Editing a nanobody against a DUF2442 domain-containing protein

The target is a DUF2442 domain-containing protein from the Terrabacteria group.

Target sequence: MTISTSSDALAHPRAATVTVEASSLRVAVEDGREISVPLAWFDWLAKATDDQRRDFTLIGGGAGIWWEALDDGISVPRLFGLPEDI

Starting nanobody, numbered sequentially: QVQLQESGGGLVQAGGSLRLSCTASGRTSRTKDMGWFRQAPGKEREFVATVILKIGITDYADSVKGRFTISRDNAKNTVYLQMNSLKPEDTAVYYCAATKGFDRRDPEDYDYWGQGTQVTVSS

The two are predicted to dock like this:
Amino acid sequence: MTISTSSDALAHPRAATVTVEASSLRVAVEDGREISVPLAWFDWLAKATDDQRRDFTLIGGGAGIWWEALDDGISVPRLFGLPEDI
Amino acid sequence: QVQLQESGGGLVQAGGSLRLSCTASGRTSRTKDMGWFRQAPGKEREFVATVILKIGITDYADSVKGRFTISRDNAKNTVYLQMNSLKPEDTAVYYCAATKGFDRRDPEDYDYWGQGTQVTVSS
């Protein structure tokens, strides 16, 4: 299968599984990649309680991870250095 | 409590480009998505594009993917719709809309609306 593998799917990563660990956030993507980043990258998340950190939803079909109680979120493409800078 | 004001509409030849702007004012702190809908005469208002303001994630109708780009400038409470490779079928009144929710393609899920700006694409 040739196709648009190198363009659309890789440029638009979608979270499949998000796991909050003691000091890191682990994101498994539907295309098979996985990334782990420090919670400290996101001050609002690092300051939160464990219960708050674990209380997230996936939005935008998995392009975003949203913490309603914290009124903030994470762009999954941005974790991979893609152009979703704010 | 949120007011939306569109600008940038007009008449353009097929293949041309236009850039729409929408500025939000009032109590905007709870608004999560902003975007664009359009309505041609005799048709229902249809989804065009949205952006999640805080994190920049975008969504597009299939009919405009690759031709239209939504962006935002949060410092100005403004979203933009860059429309390239315009076709006569893009002719419509374009409405800016805002919602407190996410992933909303249904007009009925939007809380605030602008008055609309006309885009006319001549062949």

All structures and outcomes here are computational predictions, judged at the binding interface, and none is measured.

If the binder is given glycine 56 to glutamate and isoleucine 57 to leucine, both in CDR2, it will likely bind about as well as before. Glycine only grazes target Glu84, whereas glutamate forms a salt bridge with target Arg78. Leucine keeps isoleucine's contacts with target Ala63 and Pro77 but loses Ser75. Gain and loss may cancel, and the starting design remains the parent sequence.

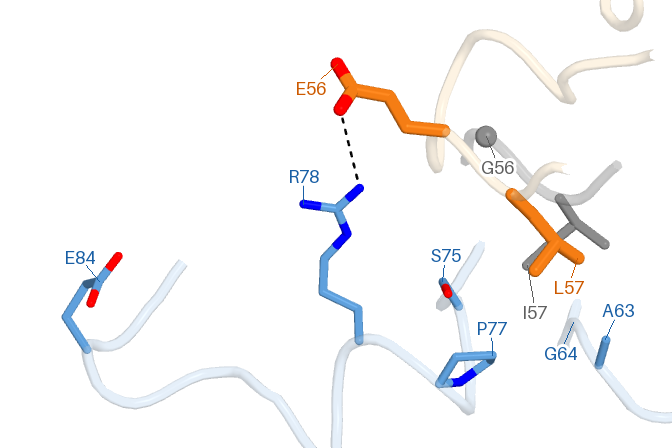
Glycine 56 to glutamate and isoleucine 57 to leucine near target Ala63, Pro77 and Arg78, with old side chains gray, new ones orange and target residues blue. Dashes in these pictures mark polar contacts in a single prediction; a bond that most other predictions lack is treated as absent in the text.

Isoleucine 55 to valine, in CDR2, appears detrimental to predicted binding. Valine still rests against target Gly73 and Ile74, but with one carbon fewer it probably covers this strand less fully. Binder Ile57 also trades target Ser75 for Ile59. The edit is dropped.

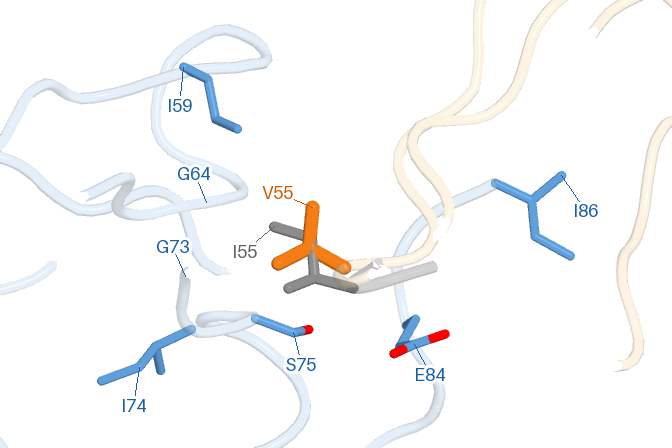
Isoleucine 55 to valine beside target Gly73 and Ile74.

Binding after lysine 54 to serine and isoleucine 57 to valine is predicted to be much weaker. Lysine, in CDR2, lies against target Trp66 and hydrogen bonds to the backbone of target Asp71, while the short serine only brushes Trp66 and Glu84. Valine contacts target Ile59 and Ala63, giving up Ser75 and Pro77. The whole binder shifts, loosening CDR3 from target Ile59 and Gly60. Neither edit is kept.

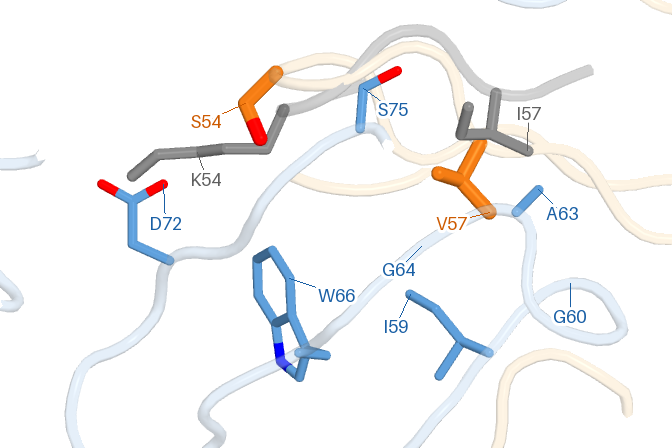
Lysine 54 to serine and isoleucine 57 to valine near target Ile59, Ala63 and Trp66.

After glycine 56 to proline, the predicted affinity is about the same. Proline presses against target Glu84 more than glycine does, and the loop seems to accept its rigid ring without benefiting. The parent sequence stays.

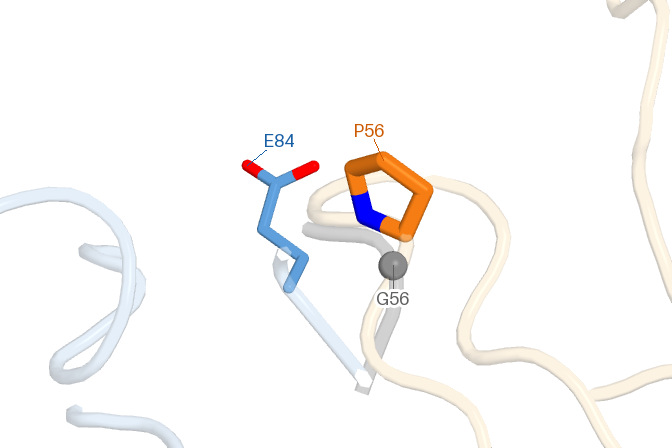
Glycine 56 to proline beside target Glu84.

If the binder is given isoleucine 55 to histidine, it will likely bind far worse. No reliable complex is predicted, so the new contacts are unknown. A flat, polar ring probably cannot replace the branched hydrocarbon that covers target Gly73 and Ile74. The edit is discarded.

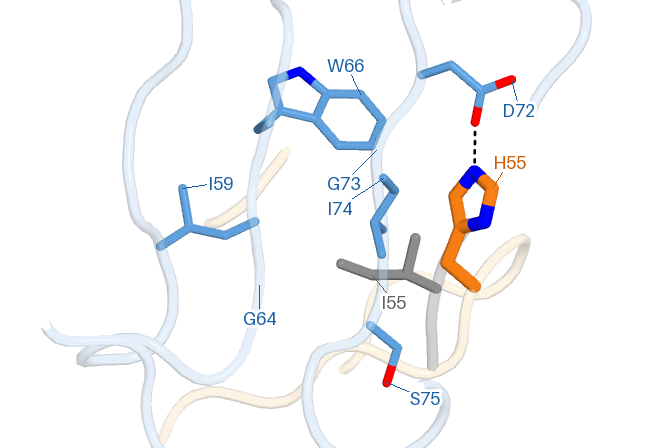
Isoleucine 55 to histidine near target Gly73, Ile74 and Ser75.

Isoleucine 57 to lysine appears severely detrimental in the prediction, and is also dropped. The binder's placement becomes uncertain. Isoleucine sits on target Ala63, Ser75 and Pro77, a largely nonpolar patch that plausibly has little to offer a long, charged side chain.

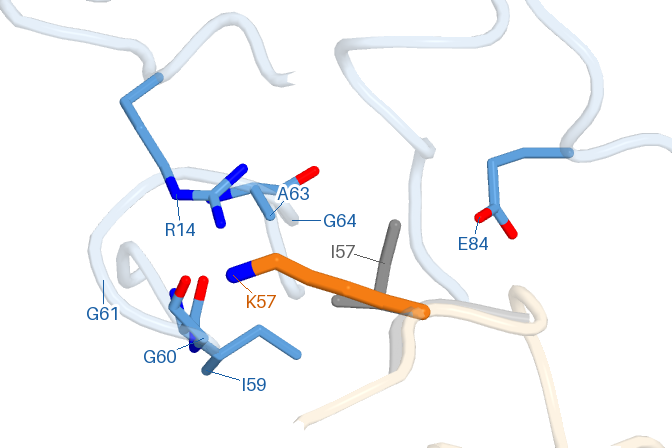
Isoleucine 57 to lysine, overlaid on the parent complex near target Ile59, Ala63 and Gly64.

Binding after isoleucine 57 to valine and tyrosine 110 to phenylalanine is predicted to be stronger, and this candidate becomes the parent sequence. Valine holds target Ala63 and Ser75 but loses Pro77, and binder Lys54 gains contact with target Asp72. Position 110, in CDR3, has no lasting target contact with or without its hydroxyl. Valine's acceptability here suggests that the earlier loss came mainly from serine at 54.

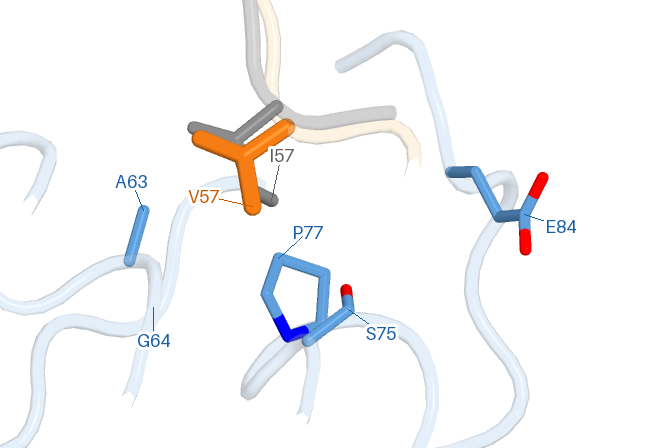
Isoleucine 57 to valine near target Ala63, Ser75 and Pro77.

After valine 57 to isoleucine, the predicted affinity is essentially unchanged, although contact with target Pro77 returns. This candidate differs from the start only by Phe110, so that residue is the likely source of the preceding gain. The contacts do not show why, though it might influence the shape of CDR3. The parent sequence keeps Val57.

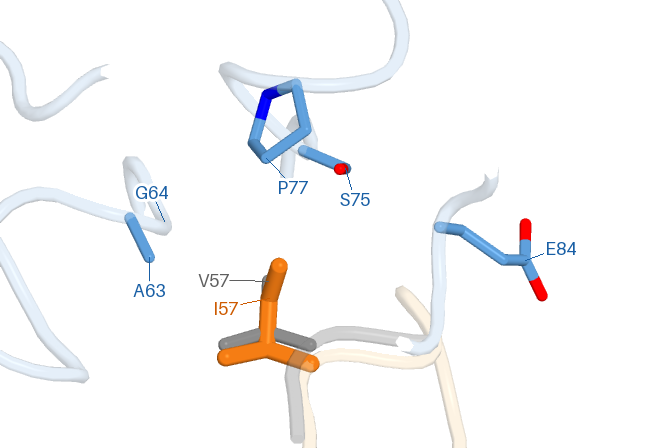
Valine 57 to isoleucine near target Ala63, Ser75 and Pro77.

If the binder is given lysine 54 to histidine and isoleucine 55 to threonine, it will likely bind much worse. No dependable arrangement emerges. Histidine lacks the reach that lets lysine lie along target Trp66 and Asp72 and bond to the Asp71 backbone, while threonine brings a hydroxyl to the site on target Gly73 and Ile74. Either could be responsible, and neither is kept.

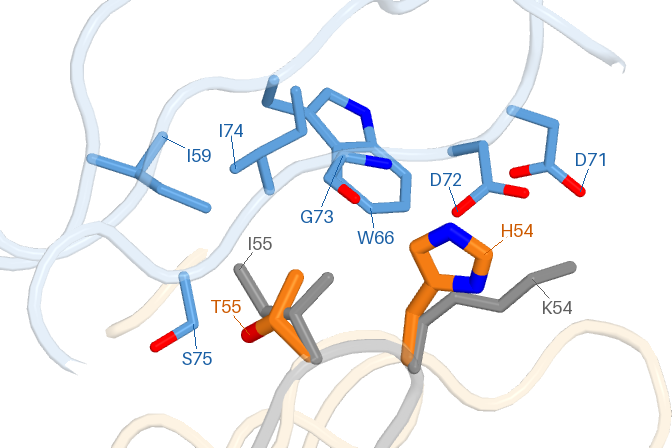
Lysine 54 to histidine and isoleucine 55 to threonine, overlaid on the parent complex near target Trp66, Asp71 and Ile74.

Glycine 56 to lysine with phenylalanine 102 to methionine appears strongly detrimental to modelled binding. Lysine turns glycine's faint contacts into a salt bridge with target Glu84 and a backbone hydrogen bond with target Asp85, but binder Arg72 loses its own bridge to Glu84. In CDR3, phenylalanine spans target Ile59 and Trp66, whereas methionine keeps only Trp66. Lost aromatic packing may outweigh an exchange of salt bridges, though the effects cannot be separated. Both edits are dropped.

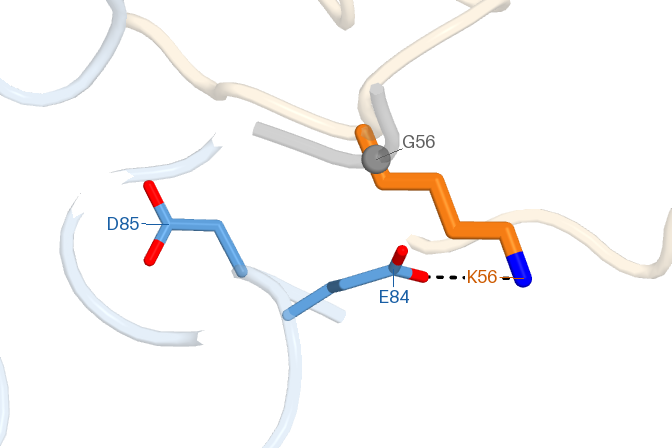
Glycine 56 to lysine beside target Glu84 and Asp85.

Binding after isoleucine 55 to tyrosine and glycine 56 to alanine is expected to be far weaker. The complex cannot be modelled with confidence. Position 56 has already accepted proline, so the likelier cause is tyrosine, whose large ring may not fit against target Gly73 and Ile74. The parent sequence stands.

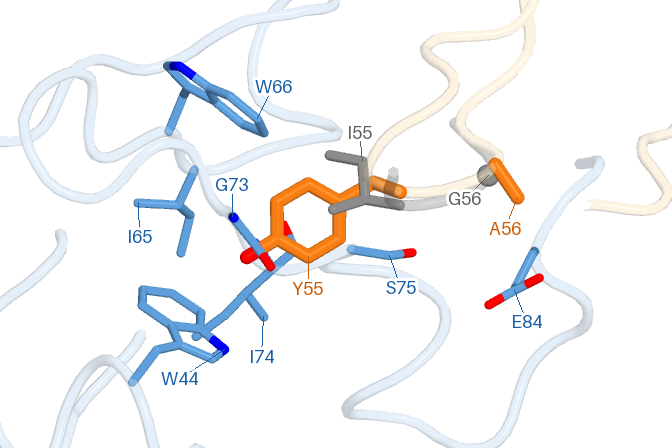
Isoleucine 55 to tyrosine and glycine 56 to alanine, overlaid on the parent complex near target Gly73, Ile74 and Glu84.

After aspartate 103 to methionine, in CDR3, the predicted affinity is lower. Aspartate hydrogen bonds to the backbone of target Gly60. Methionine instead leans on target Ile59, which binder Ile52 stops touching. The new nonpolar contact seems only to replace an existing one, at the cost of the hydrogen bond. Asp103 stays.

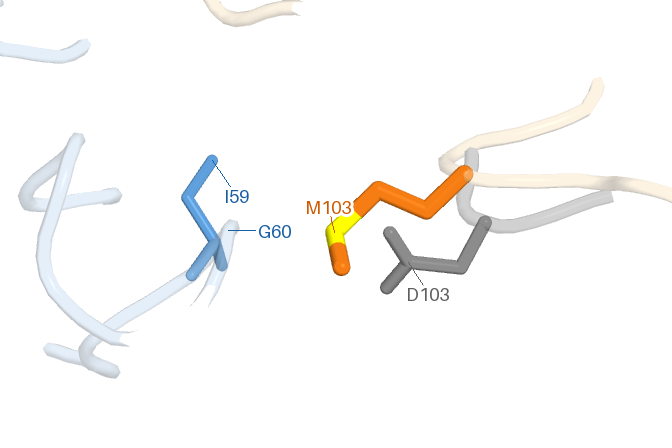
Aspartate 103 to methionine near target Ile59 and Gly60, with the parent binder overlaid on the new complex.

If the binder is given isoleucine 55 to aspartate and phenylalanine 102 to leucine, it will likely bind far worse. Its position on the target is unresolved. Aspartate would bring a charge against target Gly73 and Ile74, and leucine removes the ring that covers target Ile59 and Trp66. Both are plausible causes, and neither is carried forward.

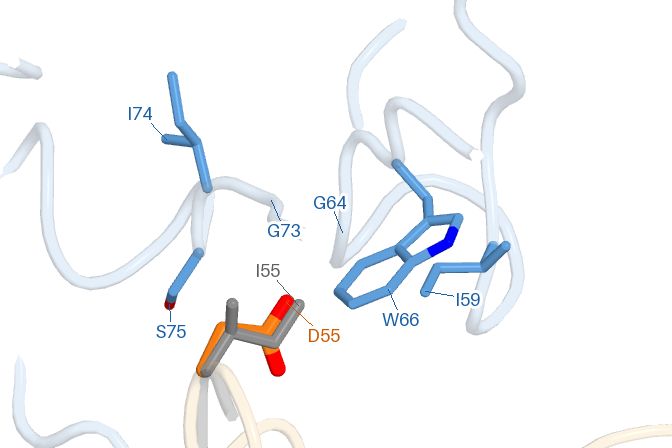
Isoleucine 55 to aspartate, overlaid on the parent complex near target Gly73, Ile74 and Ser75.

Glycine 101 to glutamate appears beneficial to predicted binding, and joins the parent sequence. Neither residue touches the target consistently, so the contacts do not explain the gain. Replacing a flexible glycine might steady CDR3 just ahead of binder Phe102 and Asp103.

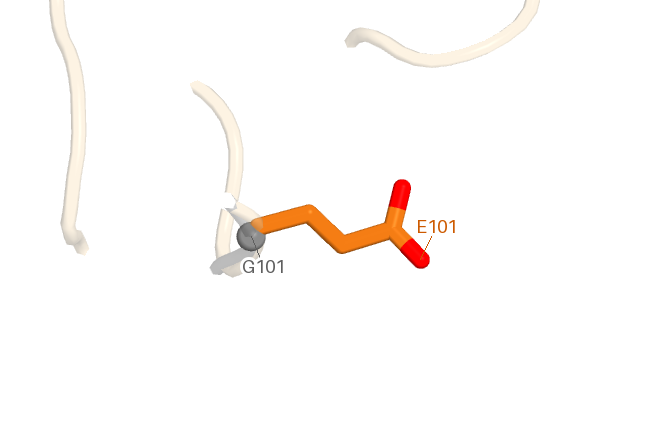
Glycine 101 to glutamate, with no target residue close enough to draw.

Binding after lysine 32 to glycine, in CDR1, is predicted to be much weaker. Lysine lays its hydrocarbon stem on target Trp66 and forms a salt bridge with target Asp71, having paired with Glu68 in the starting design. Glycine has no side chain to do either job, which probably accounts for the loss. Lys32 is retained.

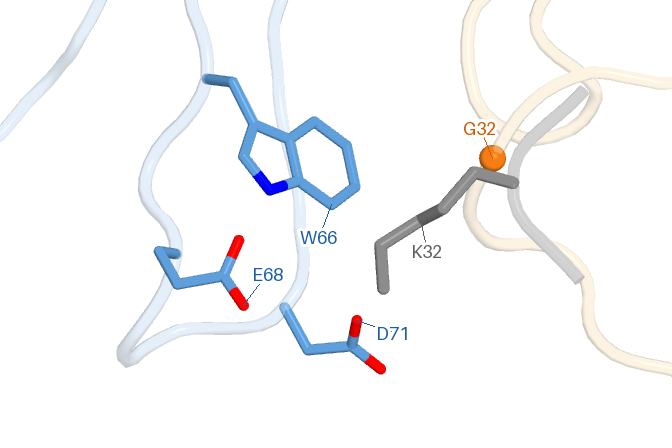
Lysine 32 to glycine near target Trp66, Glu68 and Asp71.

After threonine 58 to serine and phenylalanine 102 to asparagine, the predicted affinity is far lower. Threonine, in CDR2, sits against target Asp85 and hydrogen bonds to the backbone of target Ile86, while serine merely skims Asp85. The smaller, polar asparagine keeps target Trp66 but loses Ile59, as methionine did. Either change could contribute, and both are dropped.

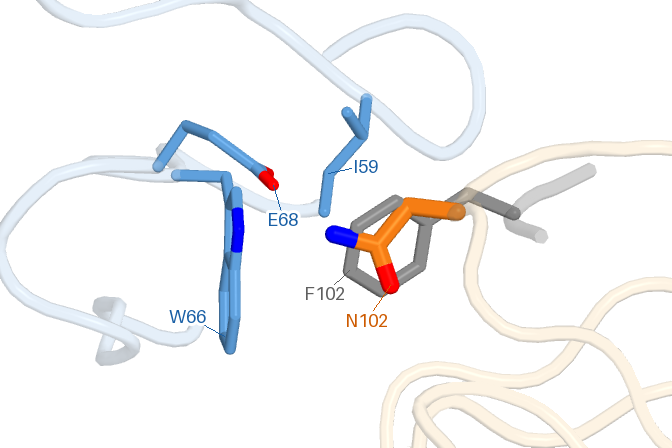
Phenylalanine 102 to asparagine near target Ile59, Trp66 and Glu68.

The best design carries isoleucine 57 to valine, glycine 101 to glutamate and tyrosine 110 to phenylalanine. It is predicted to bind far better than the start, with a confidently modelled interface.

Final sequence: QVQLQESGGGLVQAGGSLRLSCTASGRTSRTKDMGWFRQAPGKEREFVATVILKIGVTDYADSVKGRFTISRDNAKNTVYLQMNSLKPEDTAVYYCAATKEFDRRDPEDFDYWGQGTQVTVSS

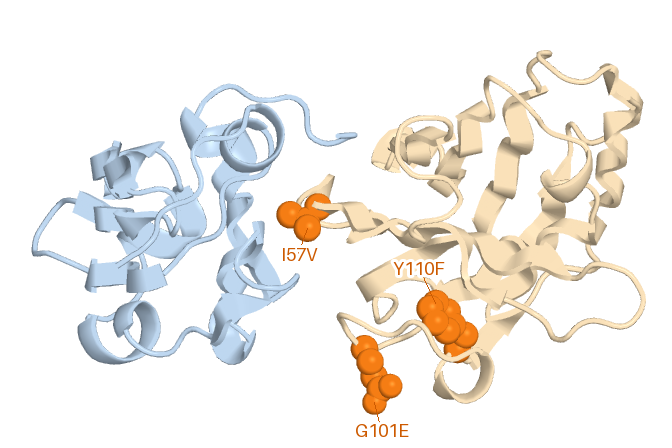
The final complex, with the target pale blue, the binder pale orange and side chains that differ from the start as orange spheres.

The predictions favor a binder that covers the target's strands with well-fitted nonpolar side chains. Position 55 wants isoleucine on target Gly73 and Ile74, and even valine falls short. Position 57 accepts valine, isoleucine and apparently leucine on target Ala63, but not lysine. Binder Ile52 and Phe102 cover target Ile59, with Phe102 also reaching Trp66. Keeping that ring looks prudent, although it is only ever replaced alongside another edit.

Around this core, the predictions favor long, positive lysines at 32 and, less directly shown, at 54, where they touch target Trp66 and reach Asp71. They also favor aspartate at 103 for the target's Gly60 backbone. Binder Thr58, Tyr60 and Arg72 hold the target's tail from Glu84 to Ile86, though none is tested alone. Position 56 is tolerant, but no candidate with an added salt bridge there improves. The modelled gains come from Glu101 and probably Phe110, CDR3 residues without lasting target contact. The changes to avoid are shortening the lysines, putting polar or bulky groups at 55, and trading a backbone hydrogen bond for redundant packing.